# Mutating a nanobody against a DUF6980 domain-containing protein

The target was a DUF6980 domain-containing protein from Actinomycetes.

Target sequence: MSDQCCESMAFHLTWHCDLHEDPFDCPGALVEFIPKFQEYGLIVHDGGTSVIGIAFCPWCGSRLPDSQRDRWFEELDRRGIEPGGDDVPAEFEDDRWLQA

Starting nanobody (numbered sequentially, not by an antibody scheme): QVQLQESGGGLVQPGGSLRLSCAASGFTLIYYDNRWYRQAPGEEREFVAFISSGPGPTNYADSVKGRFTISRDNGKNTLYLQMNSLKPEDTAVYFCVAIDRYANASWGQGTQVTVSS

This is the structural model for those sequences.
Amino acid sequence: MSDQCCESMAFHLTWHCDLHEDPFDCPGALVEFIPKFQEYGLIVHDGGTSVIGIAFCPWCGSRLPDSQRDRWFEELDRRGIEPGGDDVPAEFEDDRWLQA
Amino acid sequence: QVQLQESGGGLVQPGGSLRLSCAASGFTLIYYDNRWYRQAPGEEREFVAFISSGPGPTNYADSVKGRFTISRDNGKNTLYLQMNSLKPEDTAVYFCVAIDRYANASWGQGTQVTVSS
């Protein structure tokens, strides 16, 4: 079962249209969760992968977890790894980096 | 389709100035972190400047602080790098980069800057 703050958030995070597998291509897709940063955001349907981070659930008003995005960049910087380069470790592509 | 196109490079004398532009299409630049990198022949690619998504902060490599300024024009969906007090050491191909909320990077093709006495 989802650990989301409310049923509305759980519904919108799992919603998808029949026409597209990628939520950025589904005009009705509204929110995204980014596992590697433990972060919630609003999808902007501008043709790219634009997401606006949010601090509170738009349905129930609960405070969402703080993003780990800054920490992710700091950890790669500590290792001398350029973000977006070819040498980013595989565990940094999802939440695995948070556990090691 | 996410695309970045740099322009404004060229030949300039030491002490001169150039402004690089990076036109973005297929996405809205302000929702991305934006960076400039440069690469001189035979060298590794080097960080130059950063501007965060939204009305976020900027950061610069020590070698360019006080001389270079990164900025955006949101109405034109364009990133800029103003380069003042140019030195021969600034000679390089300059790349703009947009990094989405997932930290996936999209790179431009680069524009040559040559600072020659």
């Amino acid at each position: 079962m989802s650990d989301q703050c409310c049923e509305s958030m759980a519904f919108h995070l799992t919603w998808h249209c029949d026409l597209h597998e990628d939520p950025f291509d589904c005009p009705g897709a509204l929110v995204e969760f980014i596992p590697k940063f433990q972060e919630y955001g609003l999808i902007v349907h501008d043709g790219g992968t634009s997401v606006i981070g949010i601090a509170f659930c738009p349905w129930c008003g609960s405070r969402l977890p703080d993003s780990q995005r800054d920490r992710w960049f700091e950890e790669l910087d500590r290792r001398g790894i350029e973000p977006g380069g070819d040498d980013v470790p595989a565990e940094f592509e999802d939440d695995r980096w948070l556990q090691a | 389709q996410v695309q970045l196109q740099e322009s404004g490079g060229g030949l300039v004398q030491p002490g001169g100035s150039l402004r690089l532009s990076c036109a973005a299409s297929g996405f809205t630049l302000i929702y991305y972190d934006n960076r400039w990198y440069r690469q001189a022949p035979g060298e590794e690619r080097e960080f130059v400047a950063f501007i965060s998504s939204g009305p976020g902060p900027t950061n610069y490599a020590d070698s360019v602080k006080g001389r270079f300024t990164i900025s955006r024009d949101n109405g034109k969906n364009t990133l800029y790098l103003q380069m003042n007090s140019l030195k021969p050491e600034d000679t390089a191909v300059y790349f703009c980069v947009a990094i989405d909320r997932y930290a996936n990077a999209s790179w431009g093709q680069g524009t040559q800057v040559t600072v020659s006495s």

All structures and binding outcomes here are computed predictions, with no experimental measurements behind them.

## Y32N

The binder's Y32, in CDR1, hydrogen-bonded to target T49 and packed against S50. Our model estimated that Y32N boosted binding, and this variant became the parent, the design on which further mutations were made. N32 hydrogen-bonded to S50 instead, while binder Y31 stopped packing there. A compact polar side chain may suit this target loop better than a ring.

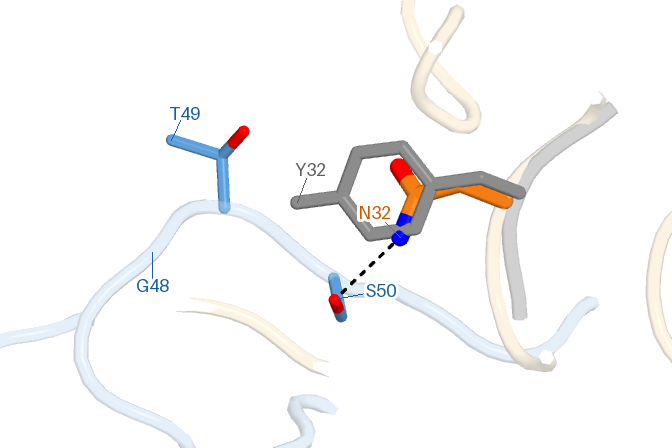
Y32N beside target G48, T49 and S50, with the old side chain gray, the new one orange and target residues blue. These views use one predicted model apiece and draw its polar contacts as dashes; the text goes by what most predictions agree on, which may be fewer bonds.

## P57N

P57, in the binder's CDR2, had no lasting target contact. In simulations, the P57N variant was predicted to bind about as favorably as the parent, which was retained. Asparagine made no steady contact either, probably explaining the indifference.

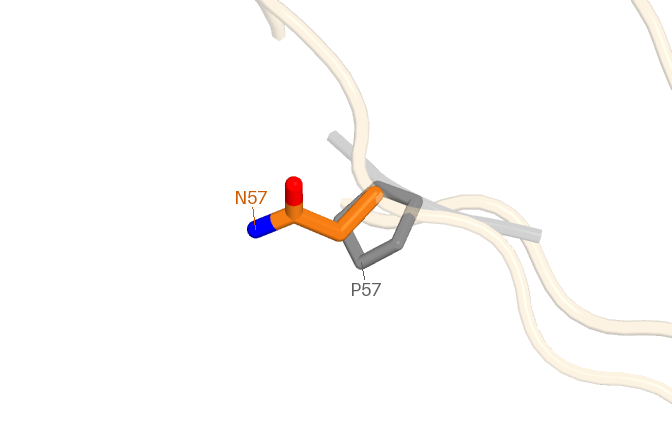
P57N, with no target residue close enough to draw.

## R101Q

The binder's R101, in CDR3, packed against target I34, E39, V51 and R69, formed a salt bridge with E39, and hydrogen-bonded through its backbone to R69. Introducing R101Q gave looser predicted binding, so arginine stayed. Glutamine kept most of the packing, but traded the salt bridge for a hydrogen bond and lost R69. Positive charge probably mattered on this acidic surface.

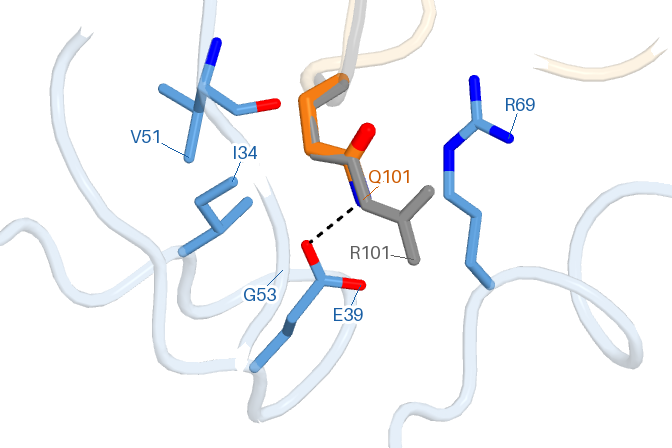
R101Q among target I34, E39, V51, G53 and R69.

## I99L

The binder's I99, in CDR3, only grazed target R69 and F73. The forecast for I99L was little change in binding, and the parent stood. Leucine packed against F73, but binder Y102 lost its packing on target V51. Rearranging an aliphatic side chain of the same size apparently offered little.

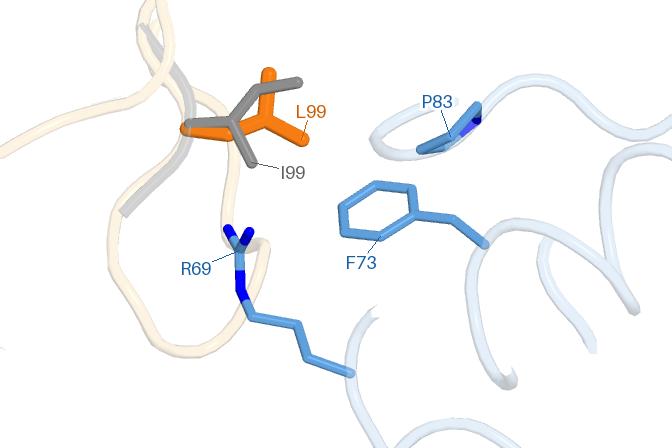
I99L near target R69, F73 and P83.

## Y102R

The binder's Y102, in CDR3, packed against target F24, E32, I34 and V51, and hydrogen-bonded to E32 and, through its backbone, K36. Our model estimated that Y102R diminished binding, so it was discarded. Arginine formed a salt bridge with E32, but packed only on F24 and I34, and neighboring binder R101 lost I34. The ion pair apparently could not replace a ring on this partly hydrophobic patch.

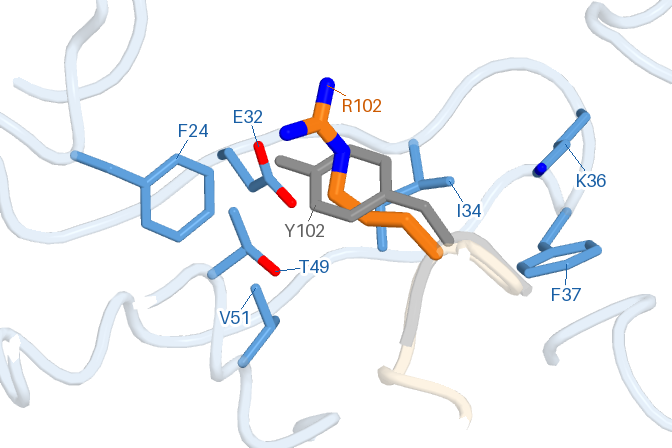
Y102R among target F24, E32, I34, K36, F37, T49 and V51.

## G26L/N32D

In the binder's CDR1, G26 shared a backbone hydrogen bond with target G48, and N32 bonded to S50. In simulations, the G26L/N32D variant was predicted to bind far less favorably than the parent, and it was dropped. No reliable binding arrangement emerged, so its contacts could not be read. Added bulk or negative charge near the loop carrying target D46 might have been responsible, but the mutations were not separated.

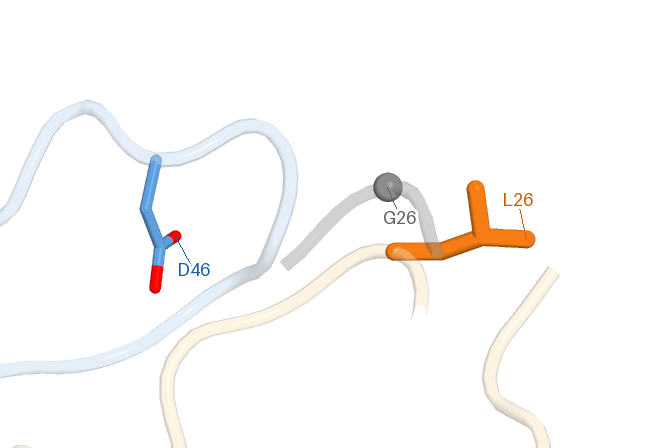
G26L, from the G26L/N32D variant, near target D46.

## I99Y

Binder I99 still lay at the fringe of target R69 and F73. Introducing I99Y gave tighter predicted binding, making this the new parent. Tyrosine packed against both F73 and P83, plausibly because its larger ring spanned a space that isoleucine and leucine could not.

Binder R35, R45 and R101 also gained salt bridges to target D77, E82 and D22, respectively, while binder D33 and D100 lost their bonds to R69, and Y37 its hydrogen bond to E82. The benefit may partly reflect this wider adjustment.

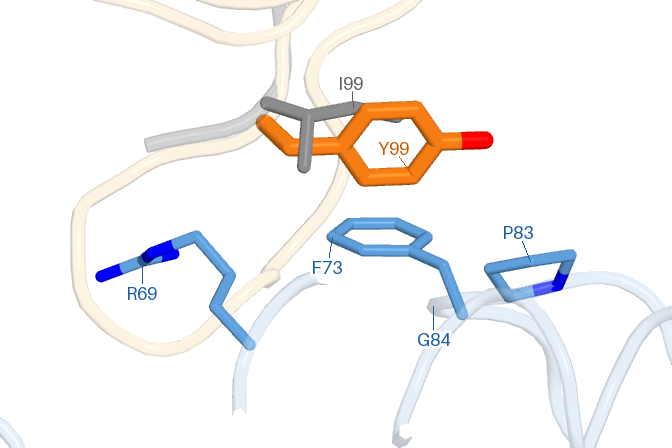
I99Y near target R69, F73, P83 and G84.

## G26S/R35I

In this parent's CDR1, G26 only brushed target D46, G47 and G48, while R35 formed a salt bridge with D77. The forecast for G26S/R35I was much weaker binding, and neither mutation was kept. Serine sat as loosely as glycine had, and isoleucine found no steady partner. The binder's N32 bond to S50 and R101 contacts with D22 and F24 also disappeared. Losing the D77 salt bridge was a plausible cause, although R35I was never tested alone.

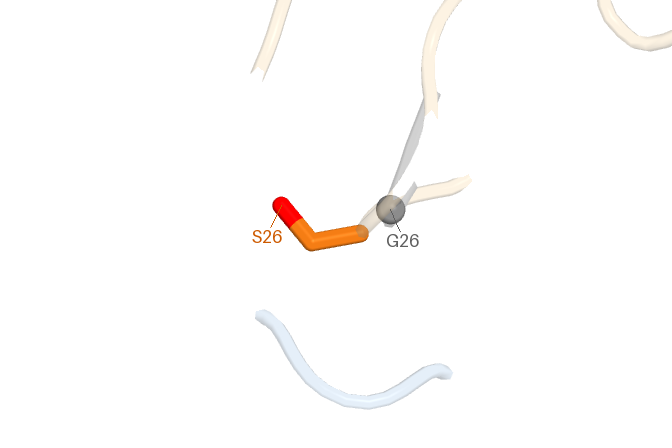
G26S, from the G26S/R35I variant, with no target residue close enough to draw.

## P57G/A105P

Binder P57 had no steady partner, and A105, in CDR3, barely reached target P83 and G84. Our model estimated that P57G/A105P boosted binding, and both mutations entered the parent. G57 made no lasting contact, whereas P105 packed against G84. Binder D33 gained packing on target F73, though it also approached the like-charged D70. Proline may have stiffened CDR3, or glycine relaxed CDR2; neither could be credited individually.

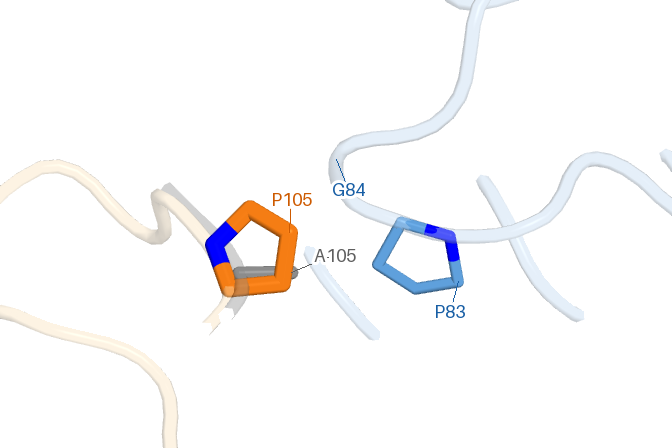
A105P, from the P57G/A105P variant, beside target P83 and G84.

## G26Q

Binder G26 again shared a backbone hydrogen bond with target G48. In simulations, the G26Q variant was predicted to bind about as favorably as the parent, and it was not adopted. Glutamine merely skimmed D46, G47 and G48, suggesting that the backbone bond was dispensable.

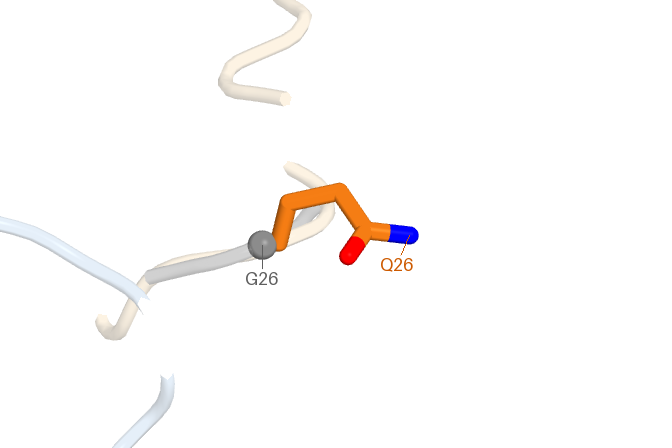
G26Q, with no target residue close enough to draw.

## S52R

The binder's S52, in CDR2, hydrogen-bonded to target D70. Introducing S52R left predicted binding about level, so serine remained. Arginine packed on D70 and formed salt bridges with D70 and E74. The costs of immobilizing and desolvating a long charged side chain may have cancelled that gain.

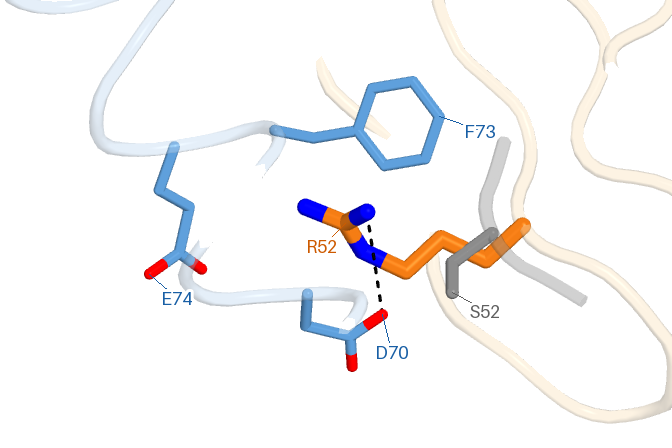
S52R near target D70, F73 and E74.

## N32Y

Binder N32 hydrogen-bonded to target S50, and N32Y restored the starting residue. The forecast was weaker binding, so asparagine was retained. Tyrosine recovered its hydrogen bonds to T49 but lost the one to S50. The preference for asparagine thus held in two backgrounds, perhaps reflecting a better fit beside S50.

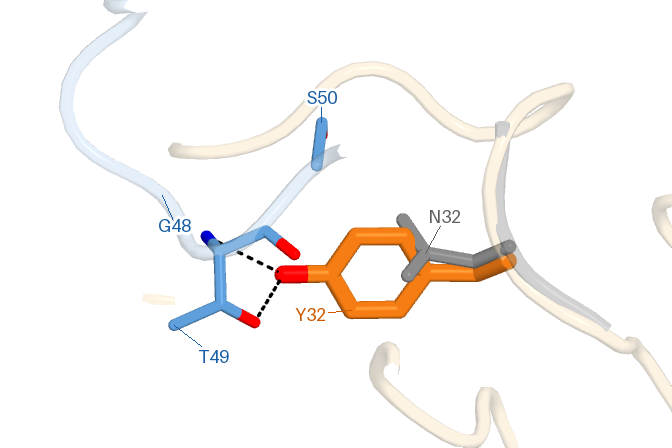
N32Y beside target G48, T49 and S50.

## I30R

I30, in the binder's CDR1, had no persistent target contact. Our model estimated that I30R did not appreciably change binding, and the parent stood. Arginine found no partner either, so added charge alone seemed insufficient, even against an acidic target.

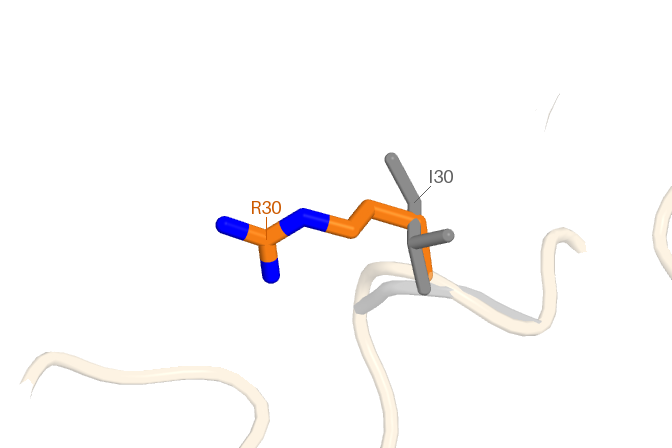
I30R, with no target residue close enough to draw.

## R101Y

Binder R101 now formed salt bridges with target D22 and E32, packed against F24, E32, I34, T49, S50 and V51, and made backbone hydrogen bonds to T49 and R69. In simulations, the R101Y variant was predicted to bind less favorably than the parent, and it was set aside. Tyrosine preserved most packing and both backbone bonds, and added hydrogen bonds to I34 and E39. However, both salt bridges vanished, as did binder Y102's bond to E32. As with glutamine, the missing charge was the likely reason.

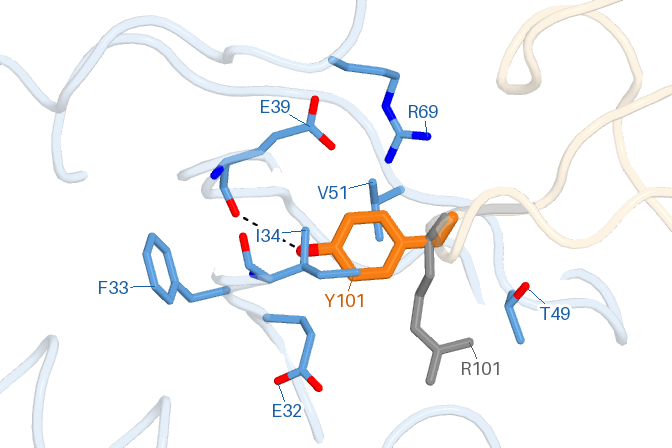
R101Y among target E32, F33, I34, E39, T49, V51 and R69.

## G26Q/F27S

In the binder's CDR1, G26 bonded to the backbone of target G48, while F27 lightly touched D46 and G48. Introducing G26Q/F27S left predicted binding essentially steady, and the parent was unchanged. Q26 kept the backbone bond, and S27 hydrogen-bonded to S50. The new bond may only have offset the loss of the ring.

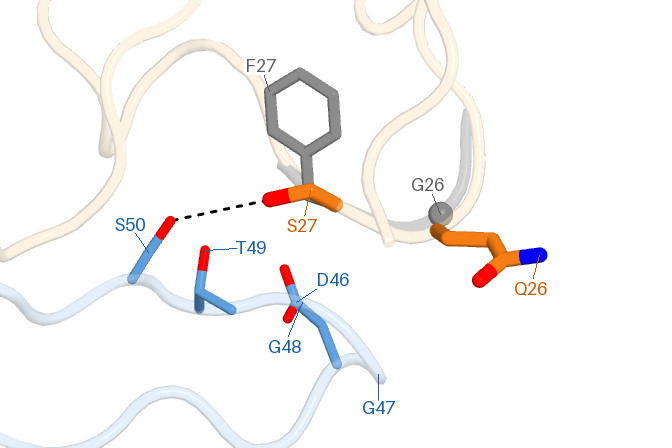
G26Q/F27S beside target D46, G47, G48, T49 and S50.

## N34M

N34, in the binder's CDR1, did not steadily touch the target. The forecast for N34M was similar binding, so it was not carried forward. Methionine also stayed out of contact, presumably leaving the interface much as before.

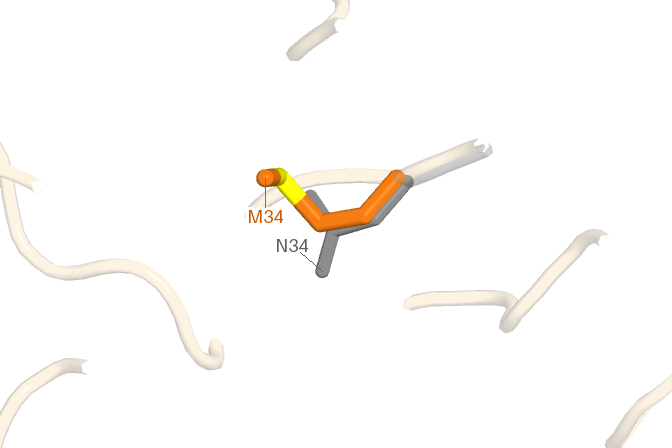
N34M, with no target residue close enough to draw.

## F27S/N32Y

Binder F27 grazed target D46 and G48, and N32 hydrogen-bonded to S50. Our model estimated that F27S/N32Y greatly diminished binding, and the pair was rejected. S27 bonded to S50, but Y32 scarcely reached it. Binder G26 lost its bond to G48, and T28 its bonds to D46. The predicted loss exceeded that of N32Y alone, although F27S had been tolerated alongside G26Q. Together, the mutations may have displaced CDR1.

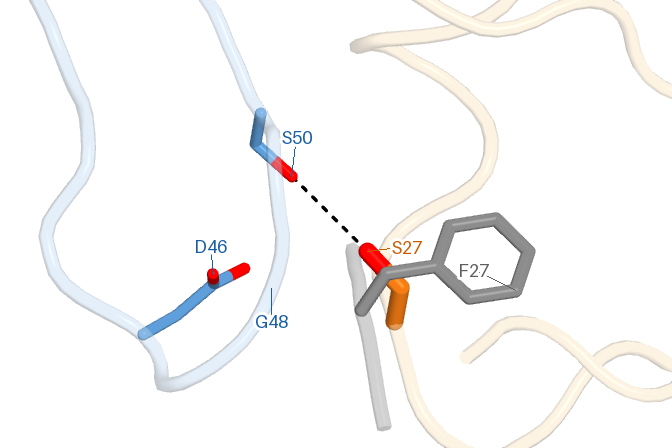
F27S, from the F27S/N32Y variant, near target D46, G48 and S50.

## What this target wants from a binder

The best design carried Y32N, P57G, I99Y and A105P. It was predicted, with a confidently modelled interface, to bind far better than the starting nanobody.

Final sequence: QVQLQESGGGLVQPGGSLRLSCAASGFTLIYNDNRWYRQAPGEEREFVAFISSGPGGTNYADSVKGRFTISRDNGKNTLYLQMNSLKPEDTAVYFCVAYDRYANPSWGQGTQVTVSS

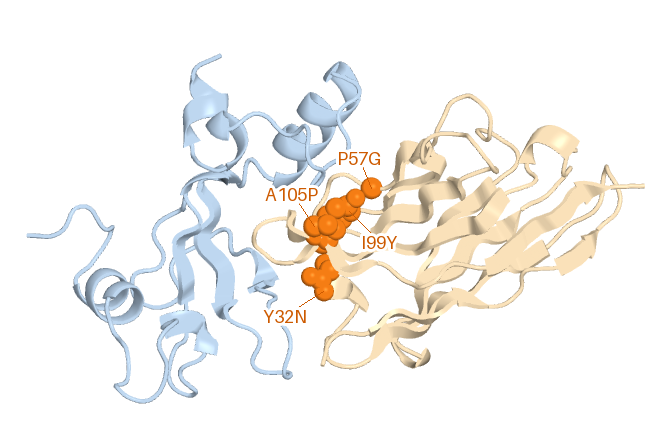
The final complex, with the target pale blue, the binder pale orange and side chains differing from the start as orange spheres.

In CDR3, the predictions favored tyrosine at 99 against target F73 and P83, arginine at 101 reaching D22 and E32 while packing on hydrophobic residues, and tyrosine at 102 beside E32 and I34. Proline at 105, against target G84, was favored together with glycine at 57.

In CDR1, they favored compact, neutral asparagine at 32, bonded to target S50. Binder T28 against D46 and R35 against D77 also appeared worth preserving, though neither was tested alone.

The predictions argued against neutralizing binder R101, replacing Y102 with arginine, restoring tyrosine at 32, especially with F27S, and the pairs G26L/N32D and G26S/R35I. Single mutations at the noncontacting positions 30, 34 and 57 brought no predicted gain, and neither did extra salt bridges from position 52.